Researcher: This site on a Bacteroidales shikimate kinase mixes greasy side chains with charged ones and exposed backbone. How does a 72-residue minibinder cover the nonpolar parts while satisfying the polar groups beside them?

The target sequence is MKPIFLIGYMCSGKTTLGRALESRAGVTYIDLDDLIVEEQGMSVSEIFARMGEVEFRRLESEVLARVALLDNVVVGCGGGTACRSANMELMNSRGVTVWLEASRDRLLRRLLEGRAGRPLIASLPDDEVKRVMERDLERRREHYAKAGNRFDSSLLETADEVAATADLFIKKFNIPAKI

The starting binder is MTLSEYKEEIRKLVLANDPEGFRELVKEFLKFVKENADSDDEDAIDLEELWDVSYLAEPFRGVIEEEVKKEQ

Structure prediction before any mutation:
Amino acid sequence: MKPIFLIGYMCSGKTTLGRALESRAGVTYIDLDDLIVEEQGMSVSEIFARMGEVEFRRLESEVLARVALLDNVVVGCGGGTACRSANMELMNSRGVTVWLEASRDRLLRRLLEGRAGRPLIASLPDDEVKRVMERDLERRREHYAKAGNRFDSSLLETADEVAATADLFIKKFNIPAKI
Amino acid sequence: MTLSEYKEEIRKLVLANDPEGFRELVKEFLKFVKENADSDDEDAIDLEELWDVSYLAEPFRGVIEEEVKKEQ
């Protein structure tokens, strides 16, 4: 099976869905950032501080090109990965791209729940987070829309929702059963 | 300053391990973020970039938390 690339905004459910697919079907979930961290022996924070953002983006594209050669993988990409045209073109040429769309209400709820660990985002009022999110999504939409497929990732809040959503994804994309 | 320029200054302060220099910058940065929440230009706020800035500034998390608390 050619690789499946999960694309979408932060909190669209890439990791939650990707892990559920790995546990329920014959695929391995690869988080692109985790693989970069493992290969560099450094956290994302250390990479940004020591090497800069430009070098992080170069590493991201390099690792993506390698995982694109693998079989039976689901690759979770950072929200900005697909916004670089060369990355999107590579993913579309090598496998199946899926834009995970959660409802705006679900994205906002997930962002607000996660912001306690992000003090810079926690400094913003809820309505400002919403406005920034909506503007970001509008700017990114033209990039995400180049994915070959869309999938509704709104229902990932409970174990039952995660299982049902994963089973719908498995059926839609004909993911093989575990061996 | 733009968001990209703030990110580079934050990076320099992290590498220099200069928490007091960072404290002065973050005061200005918090004001910038609030003033540009609704902007549509190059100063527009990108939440994924703010998330990335939090990663970059993790060694100074305590300084950020102190300055955010003062704003409330």

Modeller: Through the shape and charge of its side chains. Every structure and effect here comes from computer prediction, with no binding measured. Each binder mutant is compared with the parent sequence, the best design so far.

Researcher: Would Val33Ile/Trp51Gln compromise the binder's hold?

Modeller: Unlikely; the predicted hold tightens greatly, making this the parent sequence. In helix 2, the longer Ile33 keeps target Leu124 and adds Leu120. In helix 3, Gln51 retains tryptophan's contacts with target Met10 and Arg118 but gives up Ile121. Fuller nonpolar packing or a slimmer, polar neighbour for that arginine could help; the effects are inseparable here.

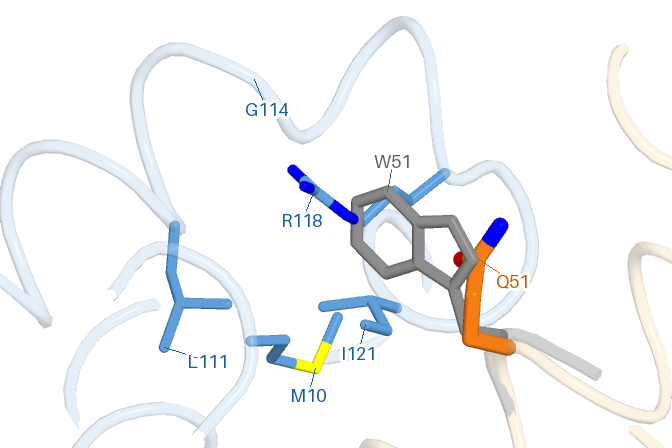
Trp51Gln near target Met10, Arg118 and Ile121, with the old side chain gray, the new one orange and target residues blue. Only one of the repeated predictions is pictured each time, with dashes for its possible hydrogen bonds; the description keeps to bonds found in a majority of the models.

Researcher: Briefly: Asn36Arg/Asp38Glu/Ser39Lys/Tyr55Lys and binding?

Modeller: Predicted to improve it, so all four carry forward. In helix 3, Lys55 keeps target Val44 and trades tyrosine's Phe48 packing and Ser45 hydrogen bond for a salt bridge to target Asp33, a plausible contributor. Binder position 38 loses its salt bridge to target Arg131, while 36 and 39 meet target Arg135 as before.

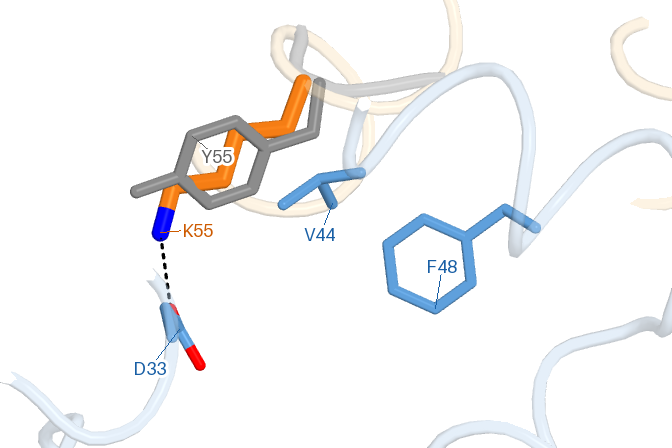
Tyr55Lys with target Asp33, Val44 and Phe48.

Researcher: How would Lys34Arg change engagement with the target?

Modeller: It leaves predicted engagement about unchanged, and the parent sequence stays. This helix 2 lysine only grazes target Ser123 and Leu124. Arginine rests against target Pro125, apparently too peripheral a contact to matter.

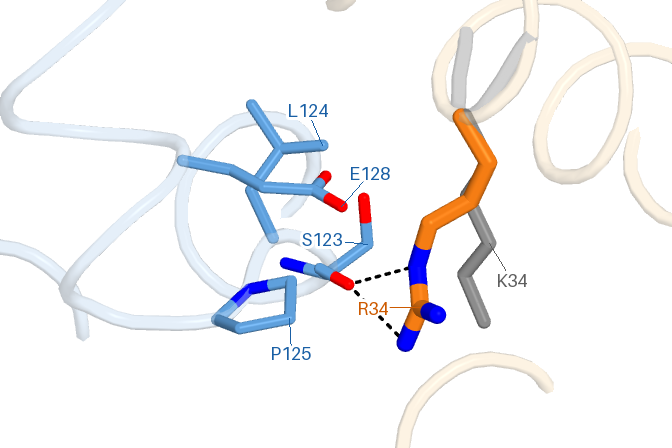
Lys34Arg with target Ser123, Leu124, Pro125 and Glu128.

Researcher: If Leu30Gln/Arg61Tyr were made, would binding suffer?

Modeller: Yes, predicted binding suffers. In helix 4, Arg61 hydrogen-bonds to the backbone of target Gly117; tyrosine keeps only the packing against target Pro119. That lost bond may matter, though the helix 2 substitution could also cost something, even with position 30 hardly reaching the target.

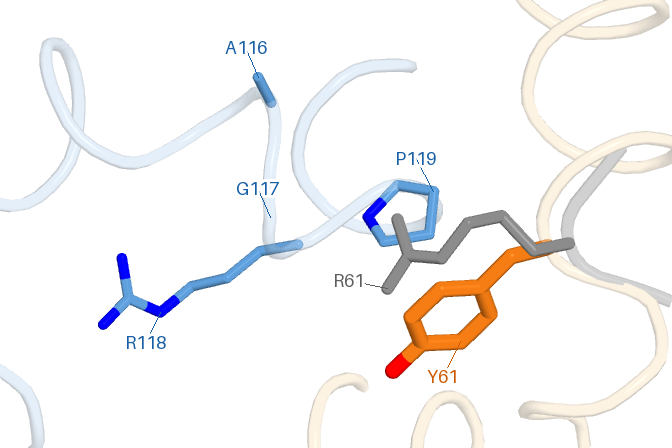
Arg61Tyr beside target Gly117, Arg118 and Pro119.

Researcher: Does Ile45Phe/Leu50Arg make this a weaker binder?

Modeller: Yes, a much weaker one, as modelled. Loop residue 45 loses its backbone hydrogen bond to target Arg135. In helix 3, Leu50 sits against target Ile121, whereas arginine turns to Leu124, and binder Ile33 loses both target leucines. A charge probably disrupts this greasy patch, although the bulky phenylalanine may share the blame.

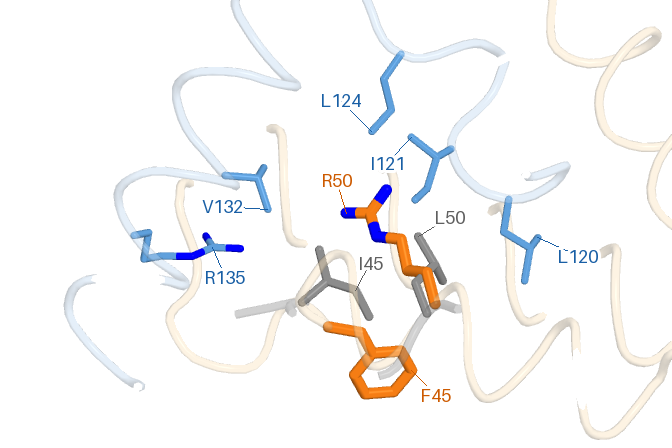
Leu50Arg and Ile45Phe with target Leu120, Ile121, Leu124 and Arg135.

Researcher: True or false: Ser54Gln strengthens binding.

Modeller: True, predicted binding improves, and this becomes the parent sequence. The helix 3 serine scarcely reaches target Pro119 and Leu120. Glutamine lies against Pro119, and binder Glu65 also gains contact with that ring. The extra length seems to fill out the packing around the proline.

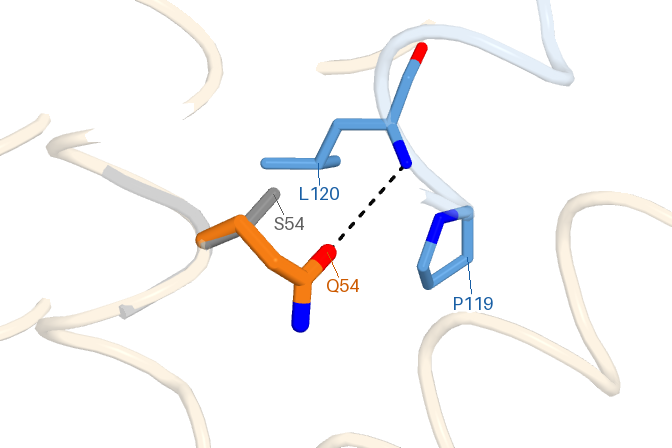
Ser54Gln with target Pro119 and Leu120.

Researcher: Would Lys34Arg compromise the hold of this parent sequence?

Modeller: Unlikely; the computed hold stays about the same. Where lysine only skims the surface, arginine now hydrogen-bonds to the backbone of target Ser123 and touches Pro125. An exposed bond may gain little over bonding to water, and the mutation is not kept.

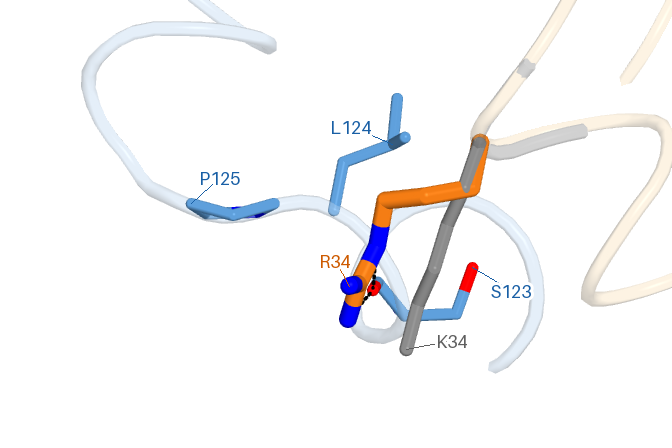
Lys34Arg with target Ser123, Leu124 and Pro125.

Researcher: Briefly: Glu38Arg/Asp40Glu/Leu56Phe/Pro59Gly and binding?

Modeller: No clear predicted effect, so none carries forward. Binder Arg38 turns a like-charge approach to target Glu128 into a salt bridge. The new helix 3 phenylalanine keeps leucine's contacts and adds target Val44, Glu53 and Phe56. In the loops, Gly59 gives up proline's packing on target Ser45, and position 40 stays marginal. Gains and losses may cancel.

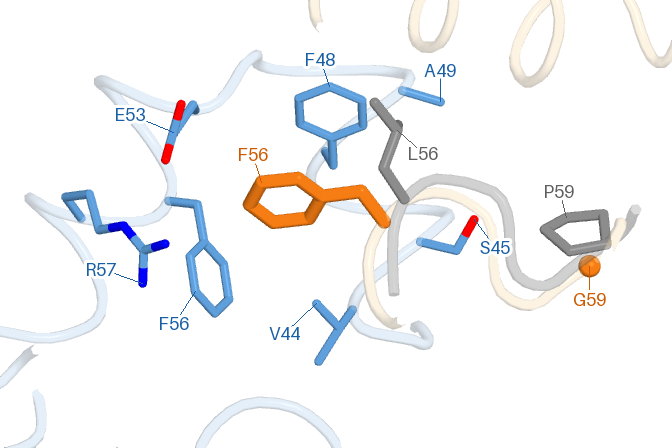
Leu56Phe and Pro59Gly near target Val44, Ser45, Phe48, Glu53 and Phe56.

Researcher: How would Phe29Val/Asp46Thr change engagement?

Modeller: It weakens predicted engagement. In helix 2, valine falls short of target Leu120, which phenylalanine covers. In the loop, Thr46 removes a like-charge pairing with target Asp136 but forfeits aspartate's salt bridge to Arg140. Binder Glu48 picks up that arginine, yet either loss could explain the decline.

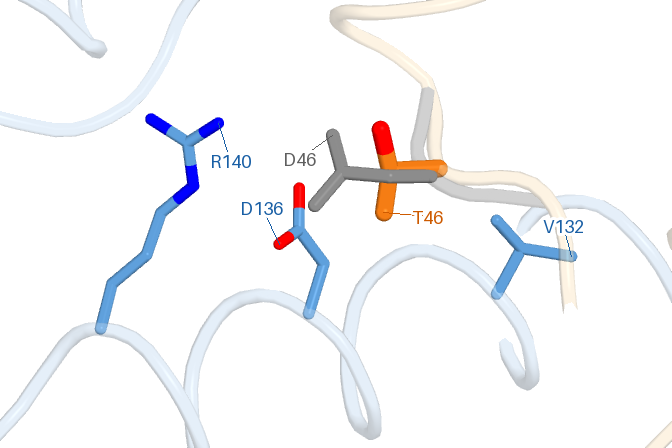
Asp46Thr with target Val132, Asp136 and Arg140.

Researcher: If Glu48Trp were made, would binding suffer?

Modeller: Yes, binding is expected to suffer. This helix 3 glutamate lies against target Tyr9, Met10 and Arg140 and hydrogen-bonds to the Met10 backbone. Tryptophan keeps the packing and adds target Gly79, but loses the bond. The pocket seems to value a hydrogen-bond acceptor over bulk.

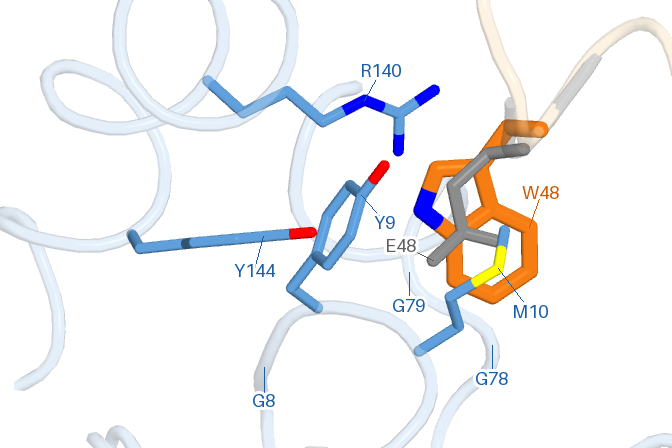
Glu48Trp among target Tyr9, Met10, Gly79 and Arg140.

Researcher: Does Lys34Glu/Lys39Glu make this a weaker binder?

Modeller: Not weaker, just about equivalent in the prediction, and the parent sequence stands. Binder position 34 remains at the fringe of target Leu124. Loop residue 39 bonds to target Arg135 through its backbone, which probably explains why reversing its charge is tolerated.

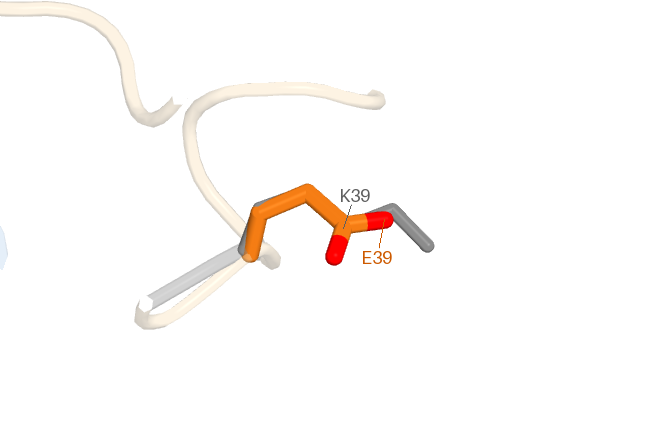
Lys39Glu, with no target residue close enough to be drawn.

Researcher: True or false: Leu15Lys strengthens binding.

Modeller: False; predicted binding is essentially unchanged. In helix 1, leucine rests on target Ala49 and Arg50, while lysine merely brushes Ala49. Binder Arg11 gains contact with target Gly52, which may compensate, or this edge packing may simply count for little.

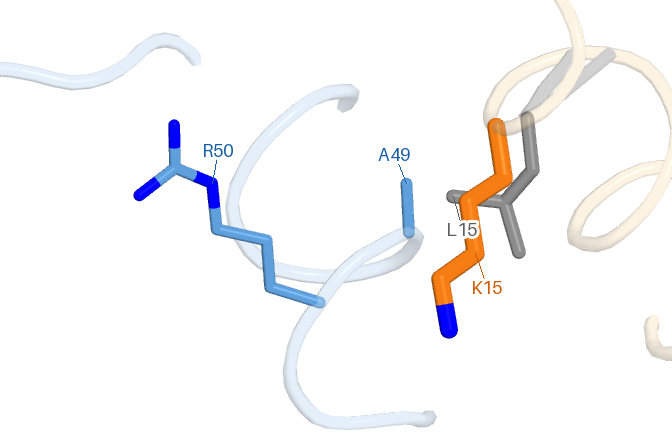
Leu15Lys with target Ala49 and Arg50.

Researcher: Would Arg36Leu/Lys55Tyr/Leu56Val/Glu58Val compromise the hold?

Modeller: Yes, severely, according to the prediction. Tyr55 regains its backbone bond to target Ser45 but sacrifices the salt bridge to target Asp33. Val56 keeps target Phe48 and loses its own Ser45 bond. Binder Val58 settles against that serine, and position 36 stays marginal. The missing salt bridge is one suspect, but binder Ile33 and Gln51 also lose packing.

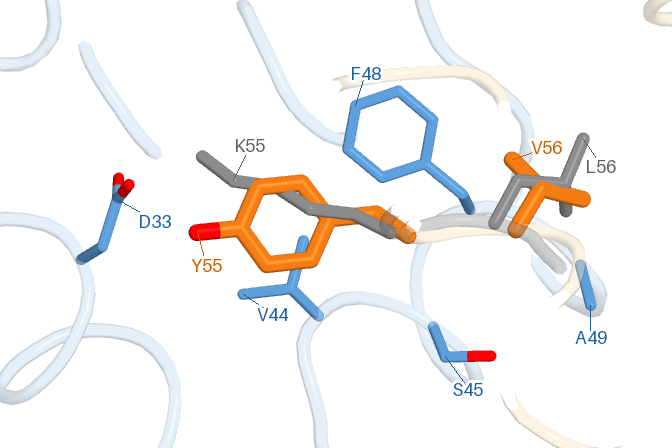
Lys55Tyr and Leu56Val near target Asp33, Val44, Ser45 and Phe48.

Researcher: Briefly: Gln51Asp/Arg61Ala and binding?

Modeller: Predicted to impair it. Asp51 keeps target Met10 and swaps packing against Arg118 for a salt bridge, but Ala61 reaches neither target Gly117 nor Pro119. Both mutants that remove binder Arg61 fare worse, suggesting it matters, though neither changes it alone.

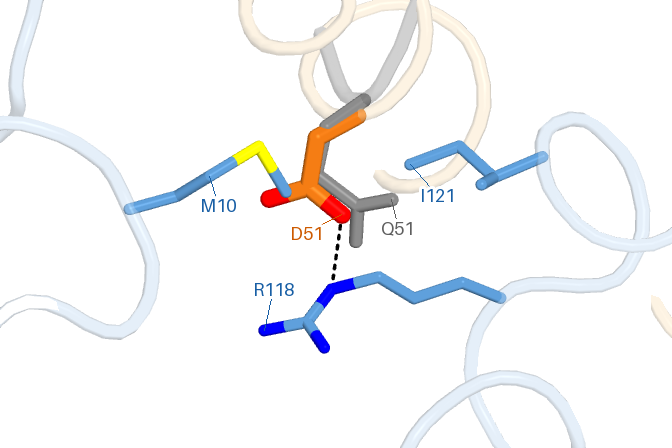
Gln51Asp with target Met10, Arg118 and Ile121.

Researcher: How would Leu15Met/Lys34Arg change engagement?

Modeller: Computed engagement stays about level. Methionine covers target Ala49 and Arg50 as leucine does, and arginine again reaches target Pro125. Both binder positions appear permissive, and neither mutation is kept.

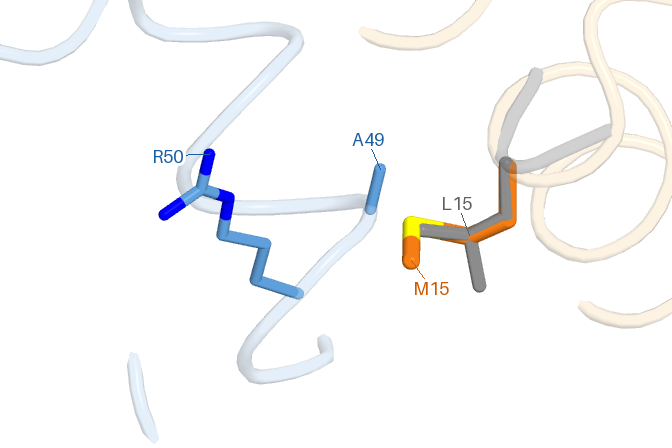
Leu15Met with target Ala49 and Arg50.

Researcher: If Ala37Leu/Lys55Ile were made, would binding suffer?

Modeller: Yes, modelled binding suffers. In helix 2, Leu37 keeps alanine's contacts and adds target Val132 and a backbone bond to Arg135. Ile55 spreads over target Val44, Ser45 and Phe48 but cannot pair with target Asp33. That lost pairing may outweigh the new packing, or leucine may crowd binder Ile33, which loses target Leu124.

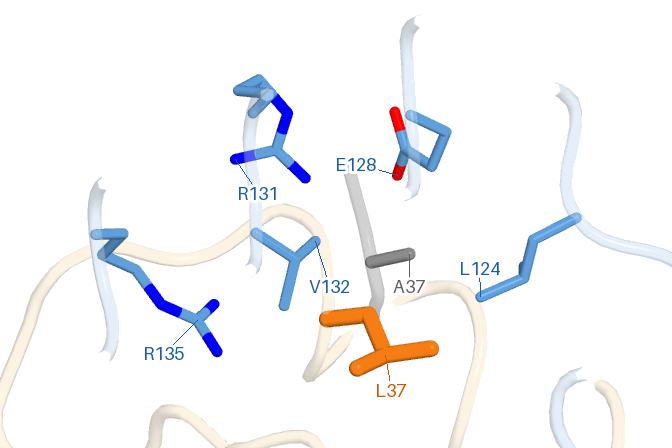
Ala37Leu near target Leu124, Arg131, Val132 and Arg135.

Researcher: Which design comes out best overall?

Modeller: The one carrying Val33Ile/Asn36Arg/Asp38Glu/Ser39Lys/Trp51Gln/Ser54Gln/Tyr55Lys. It is predicted to bind far better than the start, with a confidently modelled interface.

Its sequence is MTLSEYKEEIRKLVLANDPEGFRELVKEFLKFIKERAEKDDEDAIDLEELQDVQKLAEPFRGVIEEEVKKEQ

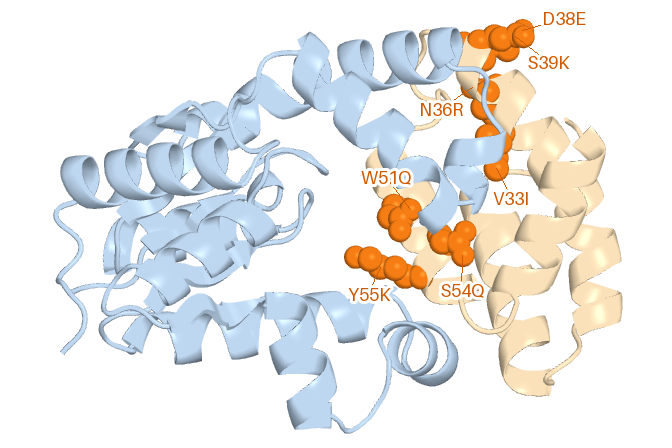
The final complex, with the target pale blue, the binder pale orange and side chains that differ from the start as orange spheres.

Researcher: So what does this target want from a binder?

Modeller: The predictions favor nonpolar side chains at binder positions 29, 33, 47 and 50 over the target's Leu120, Ile121 and Leu124 patch, with glutamine at 54 reaching target Pro119. Around that, they favor specific polar partners: binder Glu48 for the target's Met10 backbone, Lys55 for its Asp33, Arg61 for its Gly117 backbone and Asp46 for its Arg140, with Gln51 beside its Arg118. Only Gln54 and Glu48 have support from single mutations; the rest is inferred from combinations and contacts.

Binder positions 15, 34 and 39 look tolerant. The predictions argue against putting charge into the greasy patch, shortening the side chains that cover it, or trading those polar partners for bulk, since extra contact alone does not reliably improve predicted binding.